# Mutational analysis of a nanobody against a DUF433 protein

A loop tyrosine, followed by a proline and a second tyrosine and flanked by helical side chains, marks the binding site on the target, a bacterial DUF433 domain-containing protein. The binder is a nanobody (VHH).

Target sequence: MQNLTRITRNPEVMGGKPCIRGMRVTVGTIVGLMASGHSANDILKAYPYLEEADIYEALAYAAWRAEEIEVLLIRA

Starting nanobody: QWQLVESGGGLVQAGGSLRLSCTASGFTISGFDVGWYRQTAGNEREWVAFIDDGGSTYYADSVKGRFTISRDNAKNTVYLQMNSLKPEDTAVYYCAAVSIRRGLKMHWGQGTPVTVSS

Structure prediction before any mutation:
């Protein structure tokens, strides 16, 4: 895993989902917005407490997870 | 008709307090994330505070410890409590609502002016 200092996992926050800097903004939310065609700039305008680096770390985390071998991706 | 209306602005001396209100009409503020922004003449709007639909709050560094954002979904209203006001806080204050489920479209109010005299 890259040096992803902005990605946090805390059972008390969003059920332990990977989040940005302890906030209630999940990696999945960021990736989903990008997948829906929004730019990083669109996200930063709507959520001004985020930083550009937060978005790129969320994408990096998702890319790392997609390359990781996990049994969950094999189910019927 | 969907509207956001800010109120509570006015003239106040430095060190004083004001409470701004942002009330939605024609739609329910529940399910929206809401931010307060401010603007001085000739400048871009500056983000001030943000509250998500779950109640978590976020603040710009310039107002941390002095401003508090809150929501009352039963009254369809979001508040900004501004304490220890400084002349630098003088601006027109706007609220804006956004929802992740609605494609990041921001709904803006018309603004309420705040003047802080020294």
């Amino acid at each position: 895993m890259q040096n992803l200092t902005r990605i946090t996992r805390n059972p008390e926050v969003m059920g332990g989902k990977p989040c940005i800097r302890g906030m209630r903004v999940t990696v999945g939310t960021i990736v989903g917005l990008m997948a829906s065609g929004h730019s990083a700039n669109d996200i930063l305008k709507a959520y001004p407490y985020l930083e550009e680096a937060d978005i790129y770390e969320a994408l990096a985390y998702a890319a790392w997870r997609a390359e990781e071998i996990e049994v969950l991706l094999i189910r019927a | 008709q969907w509207q956001l209306v800010e109120s509570g602005g006015g003239l106040v001396q430095a060190g004083g307090s004001l409470r701004l209100s942002c009330t939605a009409s024609g739609f329910t503020i529940s399910g929206f994330d809401v931010g307060w922004y401010r603007q001085t003449a000739g400048n871009e709007r500056e983000w001030v505070a943000f509250i998500d639909d779950g109640g978590s709050t976020y603040y710009a560094d310039s107002v941390k410890g002095r401003f508090t954002i809150s929501r009352d979904n039963a009254k369809n209203t979001v508040y900004l409590q501004m304490n220890s006001l400084k002349p630098e806080d003088t601006a027109v204050y706007y609220c804006a609502a956004v929802s992740i489920r609605r494609g990041l479209k921001m709904h803006w109010g018309q603004g309420t002016p705040v003047t802080v005299s020294s």

That tyrosine, target Y47, initially meets binder D33 in CDR1, F50 in CDR2 and L104 in CDR3, while binder framework residues Y37 and W47 rest on target P48. Numbering is sequential along each chain and follows no antibody scheme. All structures are modelled, and every statement about binding is a prediction from those models, not a measurement. Each mutant is compared with its parent, the best design so far, and mutations are carried forward only where stated.

## 1. Y58F

Binder Y58, in CDR2, lies against target M23 and Y49. The Y58F mutant is predicted to keep about the same affinity, and the parent stands. Phenylalanine retains both contacts, suggesting that the hydroxyl adds little.

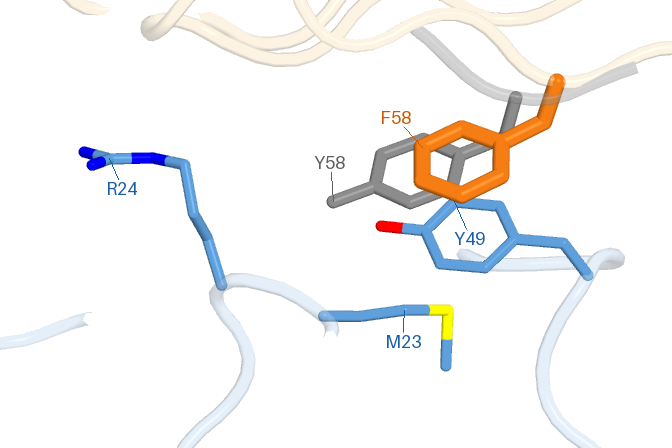
Y58F beside target M23, R24 and Y49, with the old side chain gray, the new one orange and target residues blue. Only one of the repeated predictions is pictured each time, with dashes for its possible hydrogen bonds; the text goes by what most predictions agree on, which may be fewer bonds.

## 2. V98W

Binder V98, in CDR3, only grazes target A46. For V98W, the prediction is a large loss in affinity. The mutant cannot be placed reliably on the target, perhaps because the indole is too bulky for this position.

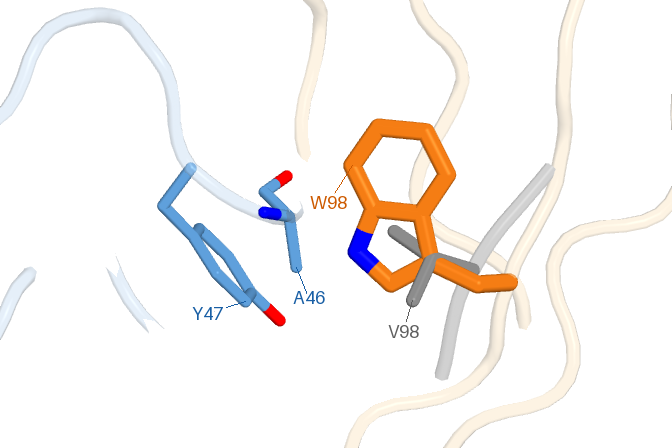
V98W laid onto the parent's pose, near target A46 and Y47.

## 3. D53S/M106Q

Binder D53 in CDR2 brushes target R24, and binder M106 in CDR3 rests on target A46. Against the parent, D53S/M106Q wins on predicted affinity and is carried forward. S53 makes no consistent contact, and Q106 only skims target K45 and A46. These contacts do not explain the gain, and neither mutation can be credited alone.

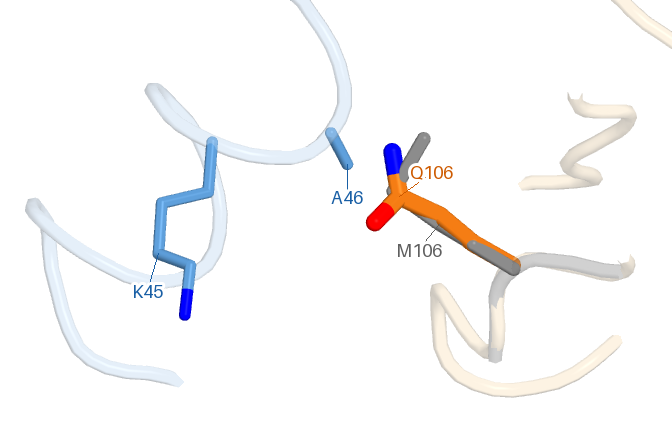
M106Q beside target K45 and A46.

## 4. D33V/L104S

Binder D33 lies against target Y47 and hydrogen-bonds to it, while binder L104 nestles among target L33, H38, D42, I43, A46 and Y47. Once D33V/L104S is made, the modelled interaction is severely undermined. No dependable pose emerges. Losing the hydrogen-bond acceptor, the leucine's nonpolar bulk, or both could be responsible.

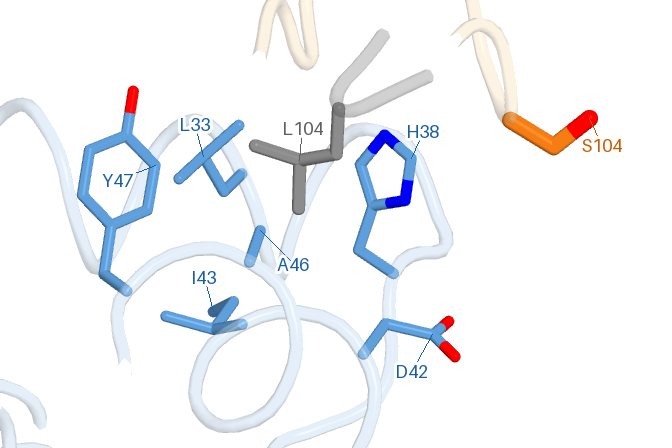
L104S laid onto the parent's pose, among target L33, H38, D42, I43, A46 and Y47.

## 5. F50L

Binder F50 spans target Y47, P48 and Y49. The F50L form is expected to grip the target less tightly. Leucine keeps only target Y49, so its shorter, branched side chain probably cannot reach across the loop.

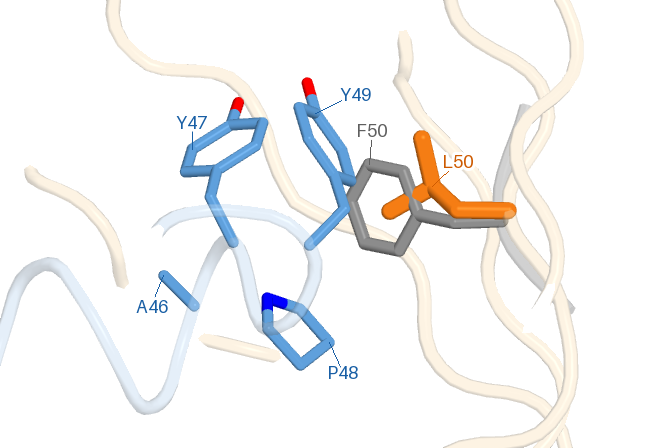
F50L beside target Y47, P48 and Y49.

## 6. I100M

In the parent, CDR3 residue I100 contacts target T29, L33 and Y47. The computed interface of I100M is likely better, and this mutant becomes the parent. Methionine keeps those contacts and adds target V25, along with a backbone hydrogen bond to target Y47. Its longer, unbranched chain appears to suit this largely nonpolar patch.

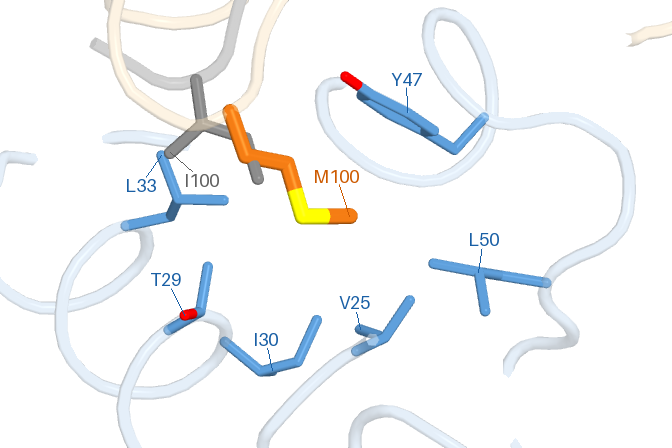
I100M among target V25, T29, L33 and Y47.

## 7. D33Q/S99V

Binder D33 hydrogen-bonds to target Y47, which CDR3 residue S99 scarcely reaches. The D33Q/S99V mutant is predicted to lose much of its affinity. It has no reliable pose, leaving the cause uncertain: glutamine may misplace the hydrogen bond, or the branched valine may distort CDR3.

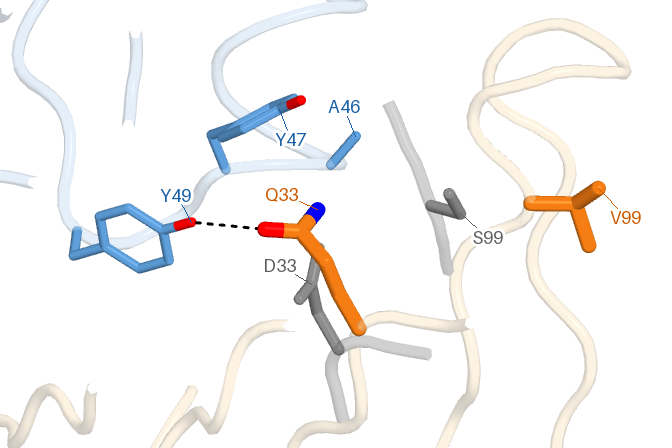
D33Q/S99V near target A46, Y47 and Y49.

## 8. D33N/M100I

Binder D33 and M100 both hydrogen-bond to target Y47, the latter through a backbone bond, and M100 also covers target V25, T29 and L33. For D33N/M100I, the prediction is a steep loss in affinity. Both bonds vanish, N33 hardly meets target Y47, and I100 holds only target T29 and Y47. The loss exceeds the earlier gain from I100M, suggesting that even asparagine substitutes poorly for aspartate.

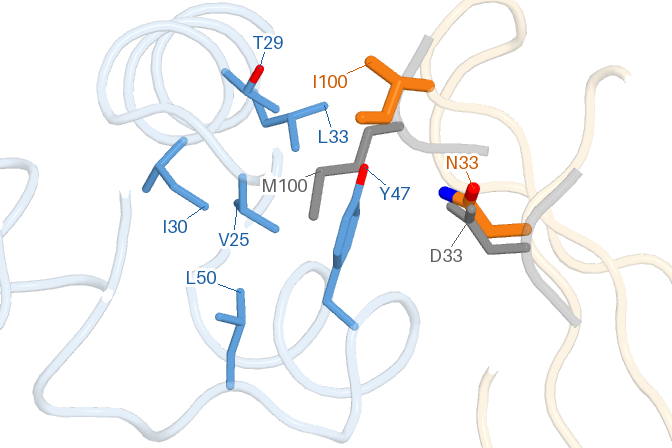
D33N/M100I with target V25, T29, L33 and Y47.

## 9. S99N/G103F

In CDR3, binder S99 grazes target Y47, and binder G103 makes a backbone hydrogen bond to target H38. Against the parent, S99N/G103F loses heavily on predicted affinity. N99 still grazes the tyrosine, while F103 lacks the bond and merely brushes target L33, S36 and H38. Replacing glycine may strain the loop, although this pair does not separate the two effects.

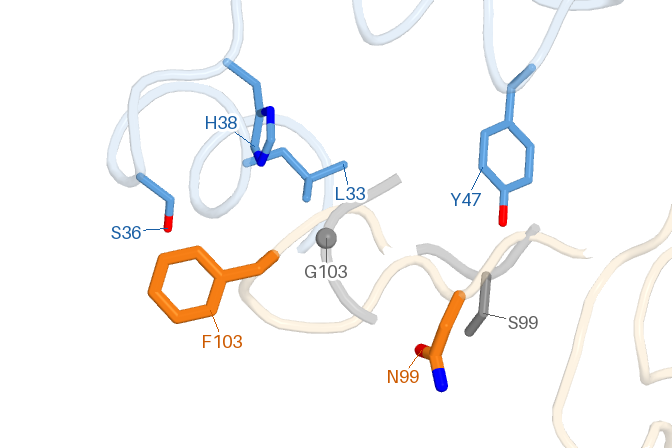
S99N/G103F with target L33, S36, H38 and Y47.

## 10. F50M

The ring of binder F50 lies across target Y47, P48 and Y49. Once F50M is made, the modelled interaction is strengthened, and the mutant becomes the parent. Like leucine, methionine gives up target P48, but it keeps both tyrosines. Flexible reach to target Y47 plausibly distinguishes it from leucine, though contacts alone do not explain its advantage over phenylalanine.

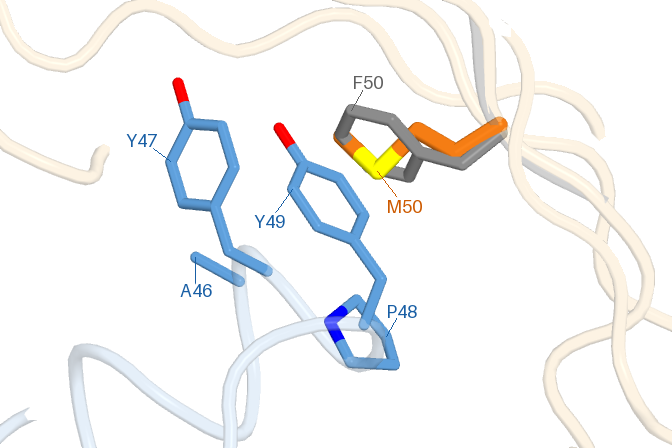
F50M beside target Y47, P48 and Y49.

## 11. D52Q

Binder D52, in CDR2, has only marginal contact with target Y49. The D52Q form is expected to hold the target less tightly. Glutamine gains a hydrogen bond to the backbone of target R24, which may not compensate for losing a negative charge near that arginine.

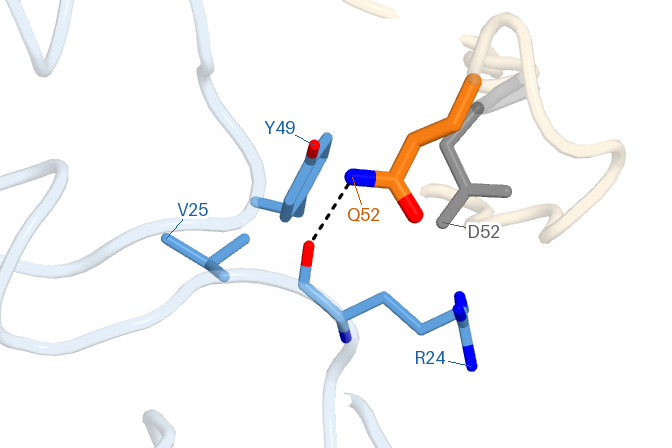
D52Q near target R24, V25 and Y49.

## 12. G103Y

In the present parent, binder G103 only skims target H38. The computed interface of G103Y is likely far worse. Tyrosine makes glancing contacts with target L33, S36 and H38, as phenylalanine did. This single mutation shows that a ring here is enough to spoil the prediction, probably because the loop needs glycine's small size or backbone freedom.

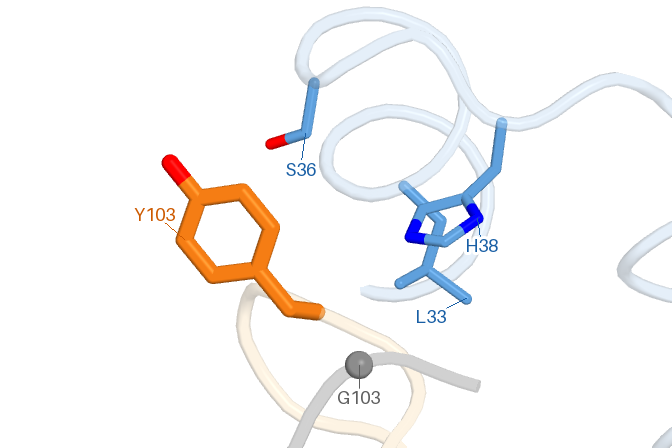
G103Y beside target L33, S36 and H38.

## 13. M100W

Binder M100 covers target V25, T29, L33 and Y47. The M100W mutant is predicted to roughly keep its affinity, so methionine stays. Tryptophan preserves these contacts and the backbone hydrogen bond, and also reaches target I30, I43 and L50. The patch seems roomy, but the cost of fitting the ring may offset the extra packing.

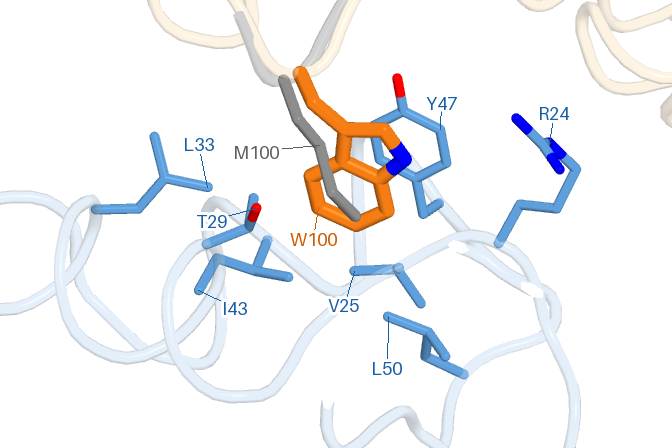
M100W among target V25, T29, L33, I43, Y47 and L50.

## 14. L104P

Binder L104 sits among target L33, H38, D42, I43, A46 and Y47. For L104P, the prediction is a large loss in affinity. Proline retains only target H38 and D42. Binder D33 also loses its hydrogen bond to target Y47, and binder M100 leaves target L33, suggesting that leucine anchors the surrounding interface.

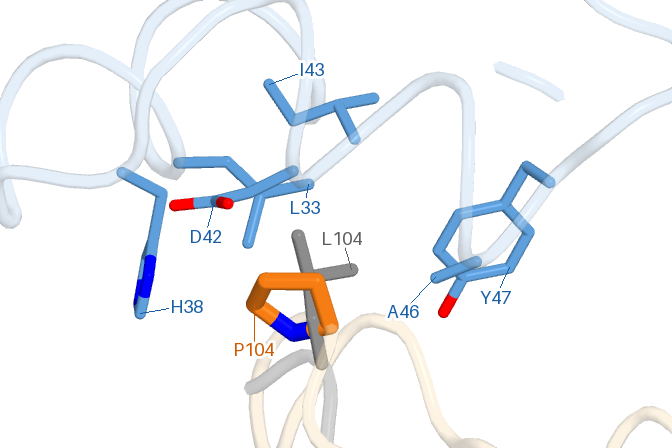
L104P among target L33, H38, D42, I43, A46 and Y47.

## 15. D52F

Binder D52 lies at the fringe of target Y49. Against the parent, D52F loses badly on predicted affinity, even though the ring settles against target V25, Y47 and Y49. The new contacts do not explain this. As with glutamine, removing a small, charged side chain may cost more than the replacement returns.

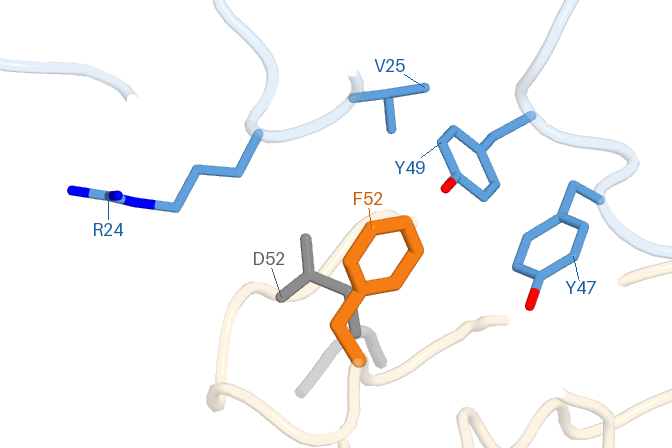
D52F near target R24, V25, Y47 and Y49.

## 16. Y58D

Binder Y58 rests on target M23 and Y49. Once Y58D is made, the modelled interaction is greatly weakened, and no trustworthy pose remains. Since phenylalanine is tolerated, the likely cause is the exchange of an aromatic surface for a short, charged group.

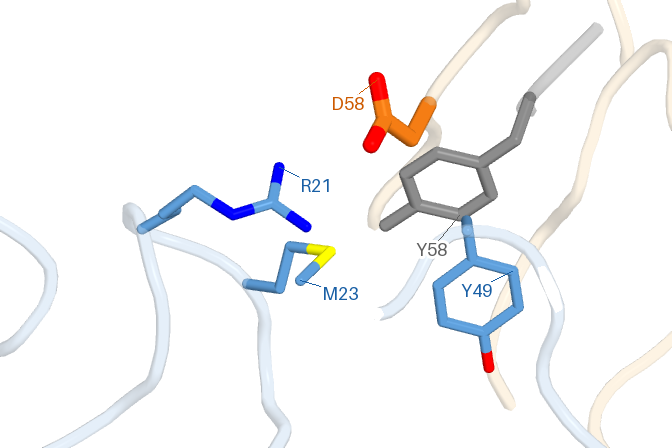
Y58D near target R21, M23 and Y49.

## 17. S99Y/M100R

Binder S99 brushes target Y47, while binder M100 lies against target V25, T29, L33 and Y47. The S99Y/M100R form is expected to grip far less tightly. Y99 finds no stable contact, and R100 hydrogen-bonds to target Y47 and the target R24 backbone but leaves the rest of the patch.

Elsewhere, binder D52 gains a salt bridge to target R24, binder M50 shifts from target Y47 to P48, and binder D33 loses its hold on target Y47. A charge ill suited to the nonpolar patch may drive this rearrangement, though the added tyrosine could contribute.

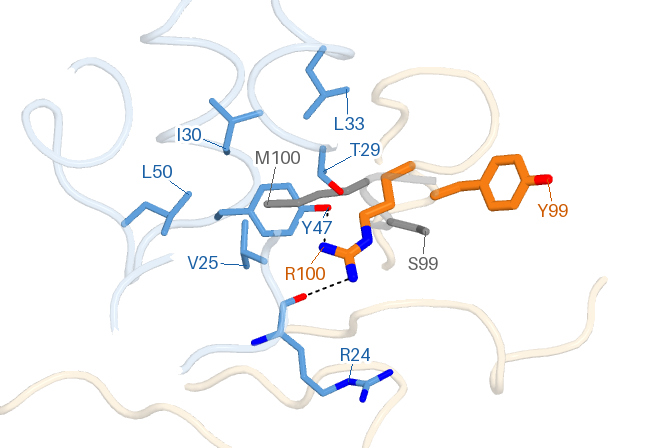
S99Y/M100R with target R24, V25, T29, L33 and Y47.

## The final design and what the target favors

The best design is F50M/D53S/I100M/M106Q. Its predicted binding is far better than that of the starting nanobody, with moderate confidence in the modelled interface.

Final sequence: QWQLVESGGGLVQAGGSLRLSCTASGFTISGFDVGWYRQTAGNEREWVAMIDSGGSTYYADSVKGRFTISRDNAKNTVYLQMNSLKPEDTAVYYCAAVSMRRGLKQHWGQGTPVTVSS

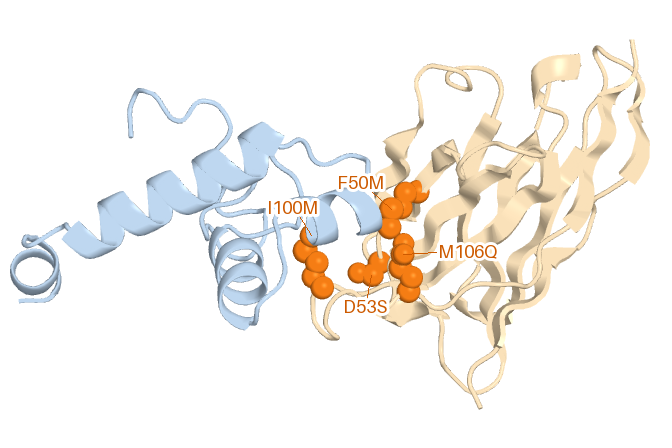
The final complex, with the target pale blue, the binder pale orange and side chains that differ from the start as orange spheres.

The predictions favor a binder that surrounds target Y47, here with D33, M50, V98, M100 and L104. They favor a hydrogen-bonding aspartate at binder position 33, although it is mutated only in pairs, and leucine at 104 against the target's helices. Methionine is preferred at binder position 50, reaching both target tyrosines, and methionine or tryptophan at 100. An aromatic ring at binder position 58 covers target M23 and Y49, while the untested binder residues Y37 and W47 cover target P48.

Within the binder, the predictions disfavor large rings at 98 and 103, larger neutral replacements for D52, leucine at 50, aspartate at 58, proline at 104 and, less certainly, arginine at 100. Extra contacts alone do not ensure better predicted binding, and the favored designs all preserve the hydrogen bonding and nonpolar packing around target Y47.